# A helical minibinder on a Schistosoma ADF-H domain

The binder covers a surface with two characters. One part is greasy, with leucines and a methionine at the start of a helix. The other is charged, with aspartates, glutamates and an arginine along a helical stretch. Loops carrying a histidine and another arginine lie between them. The target is an ADF-H domain-containing protein from Schistosoma, and the binder is a 76-residue minibinder that meets it with two helices.

Target sequence: MNSGVKCHSSCLVAYNDLKMHKKHRYVLLHIDGGGEVRILKEAKREATYEDFRNDMIEAMKLGDGRYVVYDYEYPNKTTDLFFIMWTPRNLSLLKNMVYASTMCCIKCQFQGVKHTLEAHDLEDISEERFIEVGKQNRLC

Starting binder: GKLSKKERRERYKAAKQAVFENVKRGFLRDLKEAVSKGEDRKDAKRRLEKKYDKEQQKGLNKVDDDYEREKRRAAQ

Here is the predicted structure of the unmutated complex.
């Protein structure tokens, strides 16, 4: 199903700033009431995993989904670019469908993302999960 | 057969995704049918959203129960 959702041009700028210039640790996006993907937060490079986790909890409390592009730093200090679709369990069916149907369109615009996480529970975005996905997609 | 921790987690994730897909498919099917029978689209969506939100939670609860049972067996 095509949701018809469009990405605001500022999202692409923020993505490029994160990818090319390392200005952000992660960028938090949502689909607004008008059906457009927009920036909610541009997290500093100093932002921690706990900051990210708290943002996901906040979305859950609001009954809303998120997309996140996250330059995740592994324990060995290397990084990978993750695209995360956060659709928490309490998300209404219609919101869940809108995020799911929009994901491919948005991800295609964010070229260079290495890993994708589709997450519904906090366990799906644990640091263990990031590391596990990173190992599955690496050549070593 | 016995599954590794990683295999159990992958099966759990796959089972959750199947719930979302089944609920989505049922919702879209029933919405199309309701509208073809003359029900107002907005009313049908609201009614069916409530129905399938409940089915989604029920399915996710079952998947959770199955996963917890599998974890207990692996620990024995």
């Amino acid at each position: 199903m095509n949701s018809g959702v469009k990405c605001h041009s500022s999202c692409l700028v923020a993505y490029n700033d994160l990818k090319m210039h390392k200005k952000h640790r992660y960028v938090l996006l949502h689909i607004d009431g008008g059906g457009e993907v927009r920036i909610l937060k541009e997290a500093k490079r100093e932002a921690t995993y706990e900051d990210f986790r708290n943002d996901m909890i906040e979305a859950m409390k609001l009954g809303d989904g998120r997309y996140v592009v996250y330059d995740y730093e592994y324990p060995n200090k290397t990084t990978d670019l993750f695209f995360i679709m956060w659709t928490p369990r309490n998300l209404s069916l219609l919101k869940n469908m809108v995020y799911a149907s929009t994901m491919c369109c948005i991800k295609c615009q964010f070229q260079g993302v290495k890993h994708t996480l589709e997450a519904h529970d906090l366990e799906d975005i644990s640091e263990e999960r990031f590391i596990e996905v990173g190992k599955q997609n690496r050549l070593c | 057969g016995k599954l590794s921790k990683k295999e159990r987690r992958e099966r759990y994730k796959a089972a959750k995704q199947a719930v979302f897909e089944n609920v989505k498919r049922g919702f879209l099917r029933d919405l199309k049918e309701a509208v073809s029978k003359g029900e107002d689209r907005k009313d049908a969506k609201r009614r069916l959203e409530k129905k399938y939100d409940k089915e989604q939670q029920k399915g996710l609860n079952k998947v959770d129960d199955d996963y917890e049972r599998e974890k207990r067996r692996a620990a024995q």

All structures and binding effects here are inferred by computation, and none has been observed. Each variant is built on the incumbent, the best design so far, and compared with it. Substitutions are always in the binder, and every residue mentioned with a number above 76 belongs to the target.

## Along the two helices

What happens when E10D, Y52F and Q57E are made together? E10, on helix 1, forms a salt bridge with the target's R129, while Y52 and Q57, on helix 2, graze L93 and R89 respectively. The variant ranks about the same. F52 settles against L93, but D10 and E57 hold no steady contact, so small gains and losses may cancel.

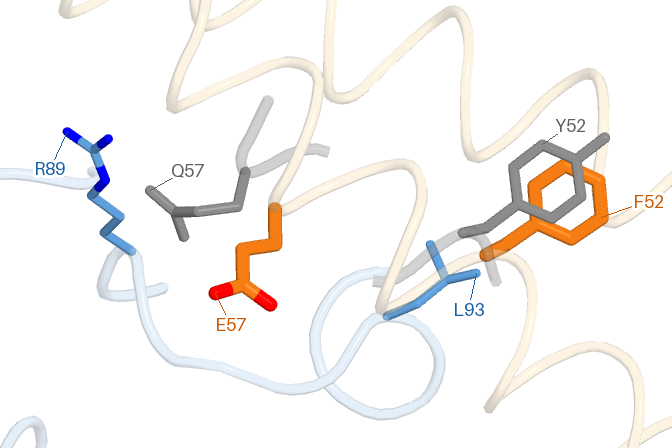
Y52F and Q57E near R89 and L93, with old side chains gray, new ones orange and target residues blue. In every panel, a dashed line is a polar contact in that particular model; the discussion ignores those that don't recur across predictions.

How does the charge reversal K13E fare? K13, on helix 1, sits near the target's R129, another positive charge. The ranking hardly moves. E13 lies near the negative D124, apparently trading one repulsion for another.

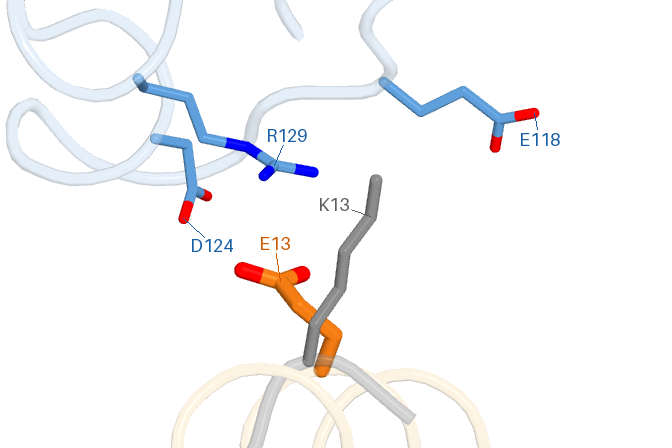
K13E with the target's E118, D124 and R129.

What does E49N do on helix 2, where the glutamate rests against the target's L94? The variant ranks level with the incumbent. Asparagine keeps the contact, which suggests that it needs no negative charge.

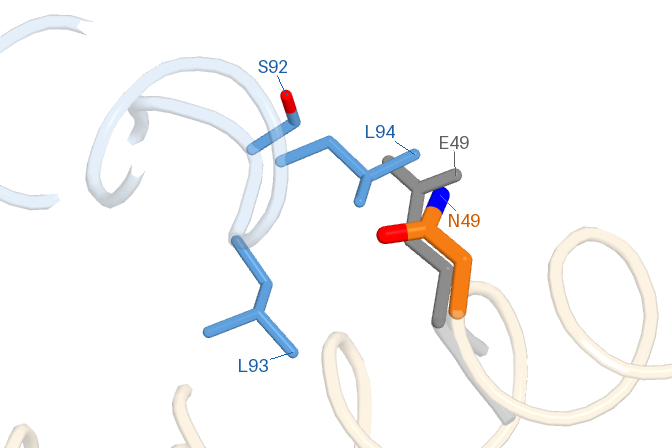
E49N with the target's S92, L93 and L94.

And L60A, which trims a helix 2 leucine that only brushes R89? The rank is essentially unchanged. A60 has no lasting contact. Elsewhere, the binder's R9 gains salt bridges with D121 and E123, while its K16 approaches the like-charged R89. The leucine seems to contribute little in this design.

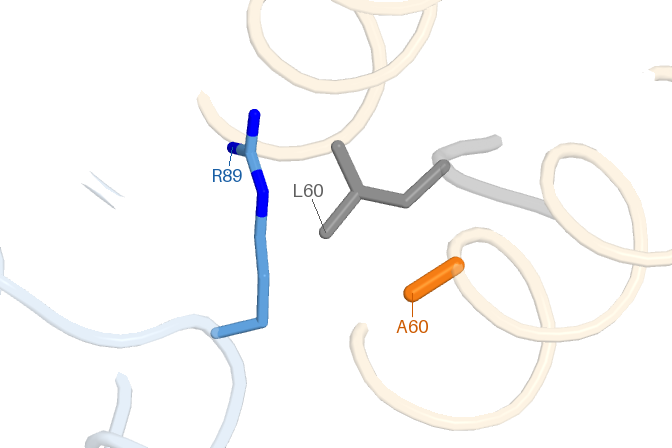
L60A with the target's R89.

## Around H120 and the leucines

What follows from F20E, which replaces a helix 1 ring lying against the target's H120? It ranks worse, and the binder can no longer be placed reliably. A carboxylate probably cannot supply the broad surface that a ring offers the histidine.

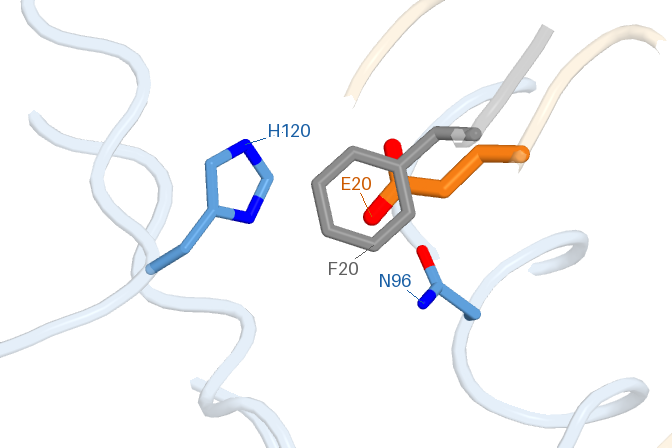
F20E with the target's N96 and H120.

How does Q56M compare? This helix 2 glutamine lightly touches R89, L91, L93 and N96. The variant ranks worse, with an uncertain pose. Methionine has a similar reach but lacks the amide, so a polar tip may matter more than those faint contacts imply.

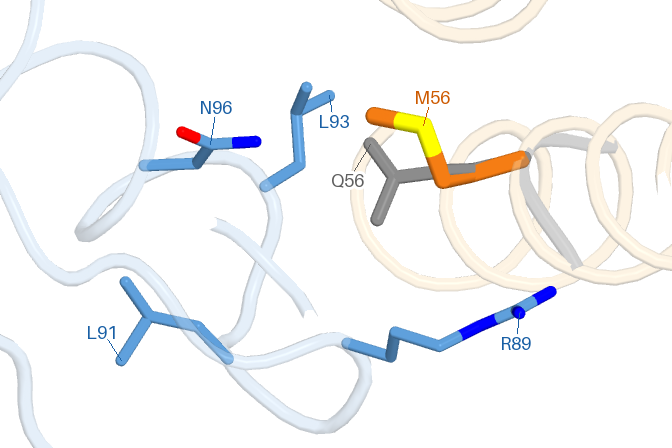
Q56M laid onto the earlier design's pose, with the target's R89, L91, L93 and N96.

What of K5R, K6L and E49D together? The two helix 1 lysines skim E128 and E132 respectively, and E49 leans on L94. This combination ranks worse, and no dependable pose emerges. Removing a positive charge near E132 or shortening the acid beside L94 could be responsible, but neither is isolated.

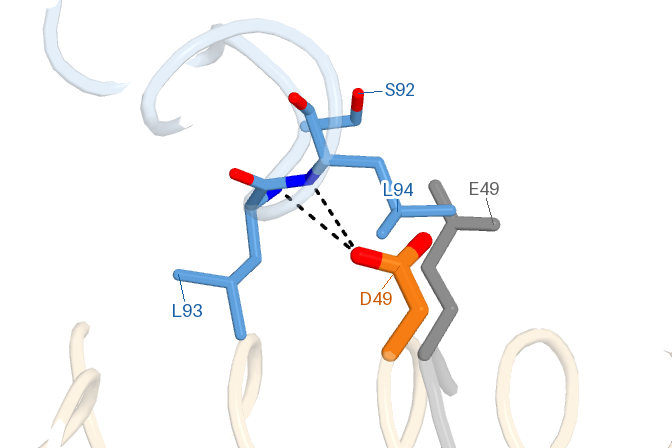
E49D with the target's S92, L93 and L94.

## The charged face and M97

What is the effect of R9Y on helix 1? R9 forms salt bridges with the target's E128 and E132 but also lies near R129. The variant ranks better and becomes the incumbent. Y9 lies against E123 and R129 and hydrogen-bonds to D124. The likely advantage is that a neutral ring can cover the carbon stems of charged side chains without repelling R129, while its hydroxyl finds a partner.

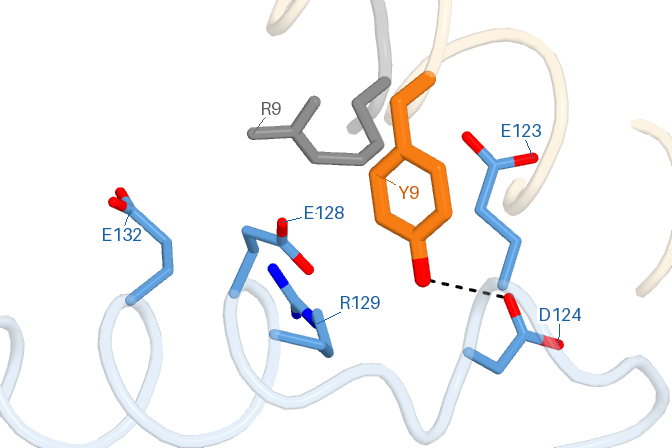
R9Y with the target's E123, D124, E128, R129 and E132.

With Y9 in place, how does K24E do? K24, on helix 1, lies along the target's M97. The substitution ranks worse. E24 still meets M97, but the binder's Q56 loses a hydrogen bond that it makes to the L91 backbone in the incumbent. The shorter, oppositely charged side chain may shift how the helices sit.

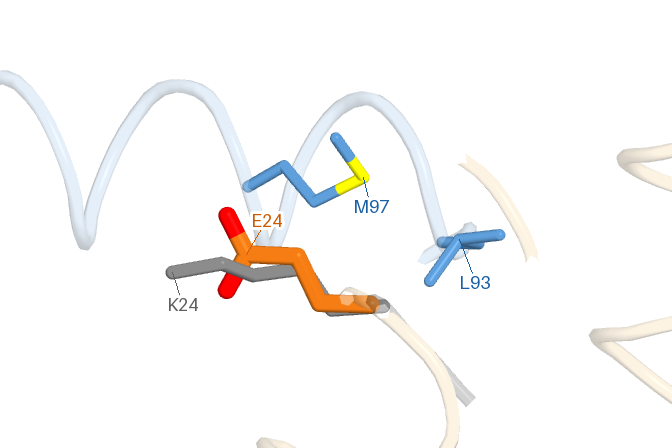
K24E with the target's L93 and M97.

## Across the middle of the interface

Where do K6N, F20Y and Q56E lead? In the incumbent, K6 pairs with E132, F20 rests on H120, and Q56 bonds to the L91 backbone. The variant ranks far worse, without a trustworthy pose. Asparagine cannot form the salt bridge, and a carboxylate cannot donate a hydrogen bond as an amide can, though the separate effects are unknown.

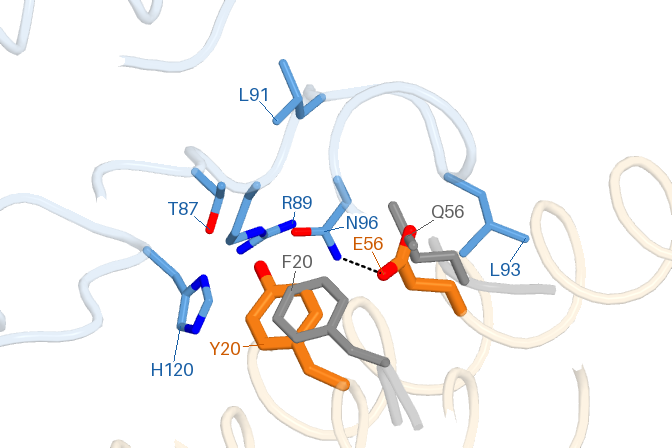
F20Y and Q56E with the target's T87, R89, L91, L93, N96 and H120.

How does K6N fare alongside E49Y and Q56S? The original residues engage E132, L94 and the L91 backbone respectively. This set also ranks far worse, and its placement is unresolved. Like the previous variant, it alters both K6 and Q56, so the bulky Y49 cannot be singled out.

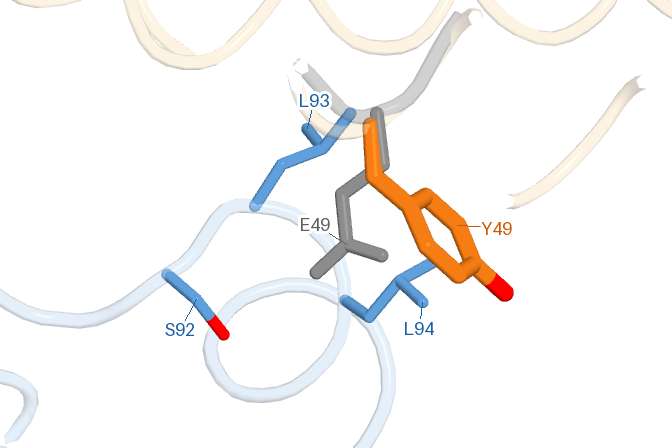
E49Y laid onto the earlier design's pose, with the target's S92, L93 and L94.

What does F20Y do alone to the ring that meets H120? It ranks on a par with the incumbent. Y20 keeps H120 and also reaches N96. The hydroxyl is tolerated, which points to K6N, Q56E or their combination as the trouble in the earlier F20Y variant.

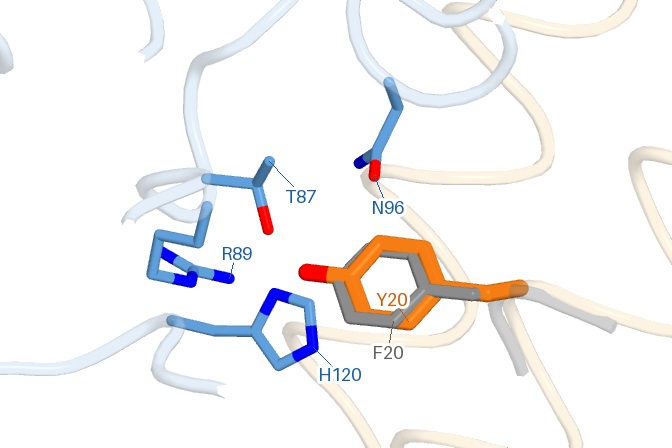
F20Y with the target's T87, R89, N96 and H120.

What comes of K24I, F27K and Q56Y? K24 contacts M97, its helix 1 neighbor F27 covers L93, L94 and M97, and Q56 bonds to L91. The result ranks far worse, with no convincing binding position. A lysine is a poor chemical match for the greasy patch under F27, but the other substitutions could contribute as much.

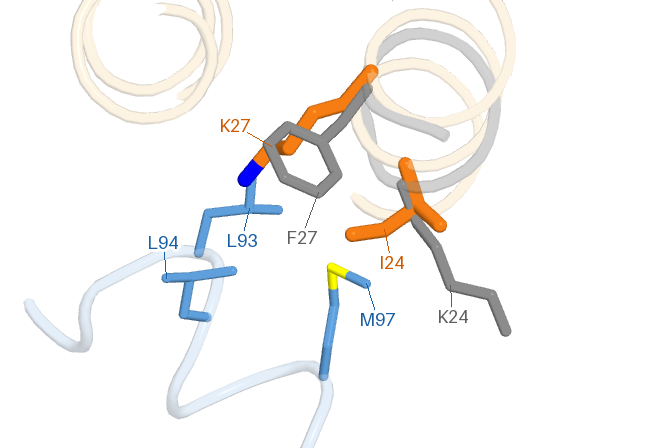
K24I and F27K laid onto the earlier design's pose, with the target's L93, L94 and M97.

How does K24M alone compare with the lysine lying along M97? It ranks far worse, and the pose becomes unreliable. Methionine would seem a natural neighbor for M97, so the contacts do not explain this. Since glutamate also falls short, lysine's positive tip may matter.

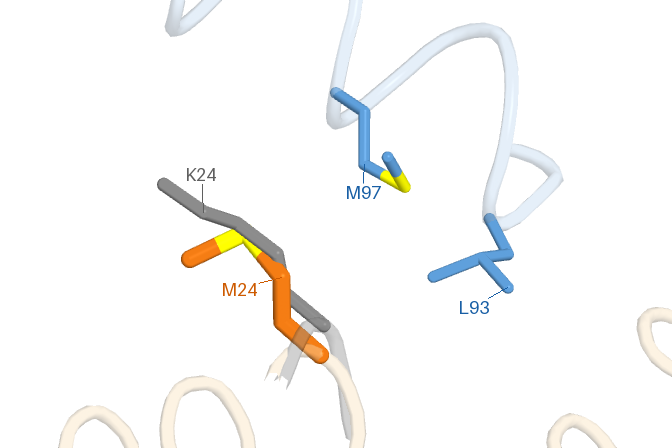
K24M laid onto the earlier design's pose, with the target's L93 and M97.

What changes with Q17R, where a helix 1 glutamine hydrogen-bonds to H120? The ranking stays much as it was. R17 forms a salt bridge with E118 instead, and the binder's K16 comes near the like-charged R89. One polar contact seems simply to replace another.

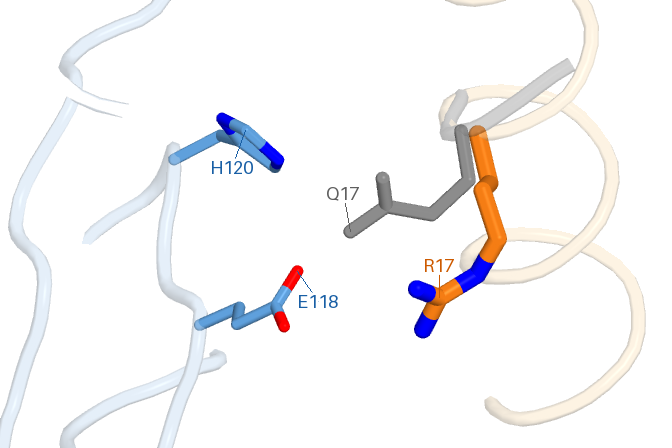
Q17R with the target's E118 and H120.

And Q56S by itself, at the residue bonded to the L91 backbone? The variant ranks far worse and cannot be placed with confidence. Serine is polar but probably too short to span the gap. Together with Q56M, this suggests that both length and amide count. It could also account for the earlier variant containing Q56S.

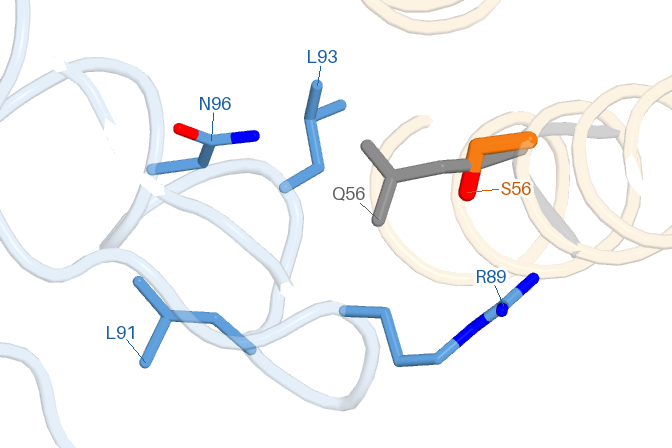
Q56S laid onto the earlier design's pose, with the target's R89, L91, L93 and N96.

What happens with Y9W, K24M and D53E? Y9 engages E123, D124 and R129, K24 meets M97, and D53, on helix 2, hydrogen-bonds to the L93 backbone. The variant ranks worse. The binder adopts a different pose, in which M24 nestles among L93, N96 and M97, W9 has no stable partner, and E53 only grazes L93, L94 and M97. The extra hydrophobic contact apparently fails to repay the lost interactions.

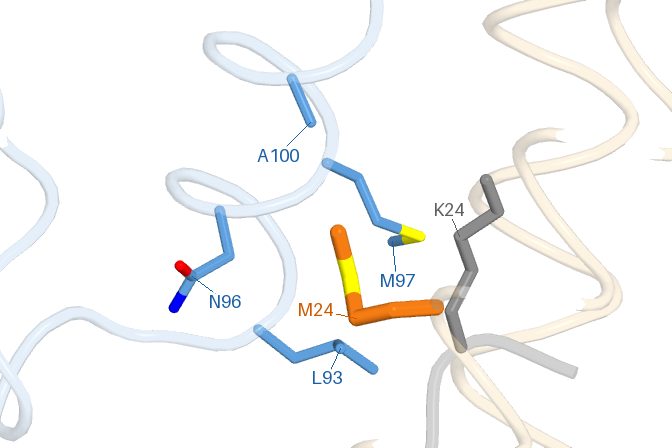
K24M with the target's L93, N96, M97 and A100.

## The R89 loop and its neighbors

What does D64V do on helix 2, where the aspartate forms a salt bridge with the target's R89? It ranks better and is carried forward. V64 sits against R89. Elsewhere, the binder's Y12 gains a hydrogen bond to D121, F20 reaches N96, and K71 pairs with E123. An exposed salt bridge can be worth little, and valine against the arginine's stem may let both helices settle more closely.

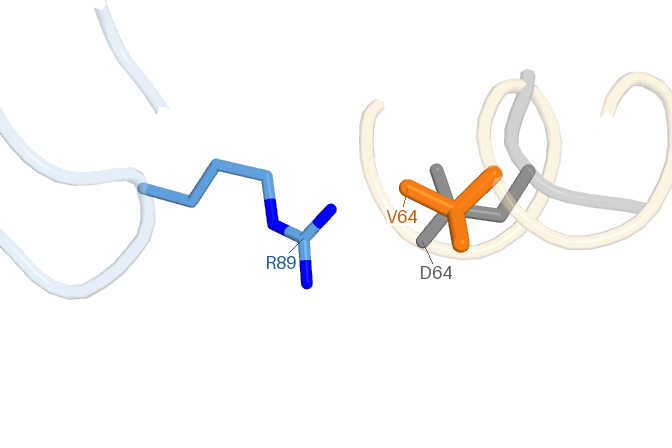
D64V with the target's R89.

How do F20Y, V23A and D53N fare on this incumbent? F20 contacts N96 and H120, V23 on helix 1 rests on L93, and D53 bonds to the L93 backbone. The variant ranks better, and all three substitutions are kept. Y20 retains the ring contacts and adds a hydrogen bond to H120, A23 just brushes L93, and N53 preserves the backbone bond without a charge. Q56 loses its bond to L91, so that bond cannot be indispensable. F20Y alone made no difference earlier, and no single substitution can take the credit.

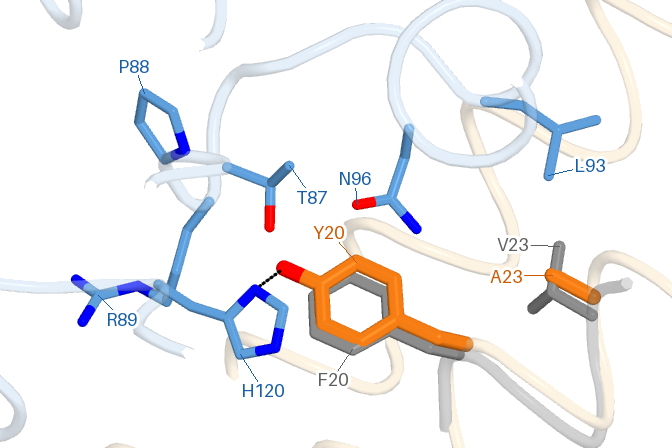
F20Y and V23A with the target's T87, P88, R89, L93, N96 and H120.

## The whole interface

The best design carries R9Y, F20Y, V23A, D53N and D64V. It ranks far better than the start, and its interface is predicted with confidence.

Final binder: GKLSKKERYERYKAAKQAVYENAKRGFLRDLKEAVSKGEDRKDAKRRLEKKYNKEQQKGLNKVVDDYEREKRRAAQ

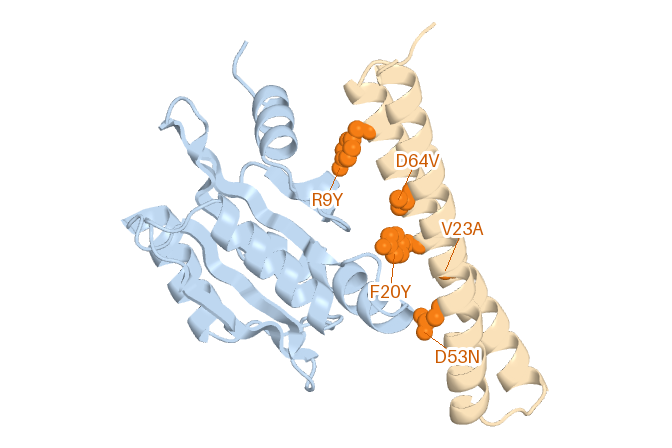
The final complex, with the target pale blue, the binder pale orange and side chains that differ from the start as orange spheres.

On the target's charged face, the predictions favor tyrosine over arginine at binder position 9, against E123 and R129 and bonded to D124. Around it, the binder's K5, K6, K16 and K71 meet acidic residues, E10 meets R129, and Y12 and Y67 hydrogen-bond to D121 and E123, though these roles are not tested singly in the final design.

In the middle, the predictions favor an aromatic ring at position 20 against H120 and N96, glutamine at 56, and valine over aspartate at 64 beside R89. At the greasy patch, the favored design keeps F27 over L93, L94 and M97, lysine at 24, and a short hydrogen-bonding side chain at 53 for the L93 backbone.

The substitutions to avoid, by these predictions, are glutamate at 20, glutamate or methionine at 24, and serine or methionine at 56. Extra salt bridges alone bring no computed gain, and both single substitutions that improve the rank exchange a salt-bridging residue for a neutral one that fits against the target.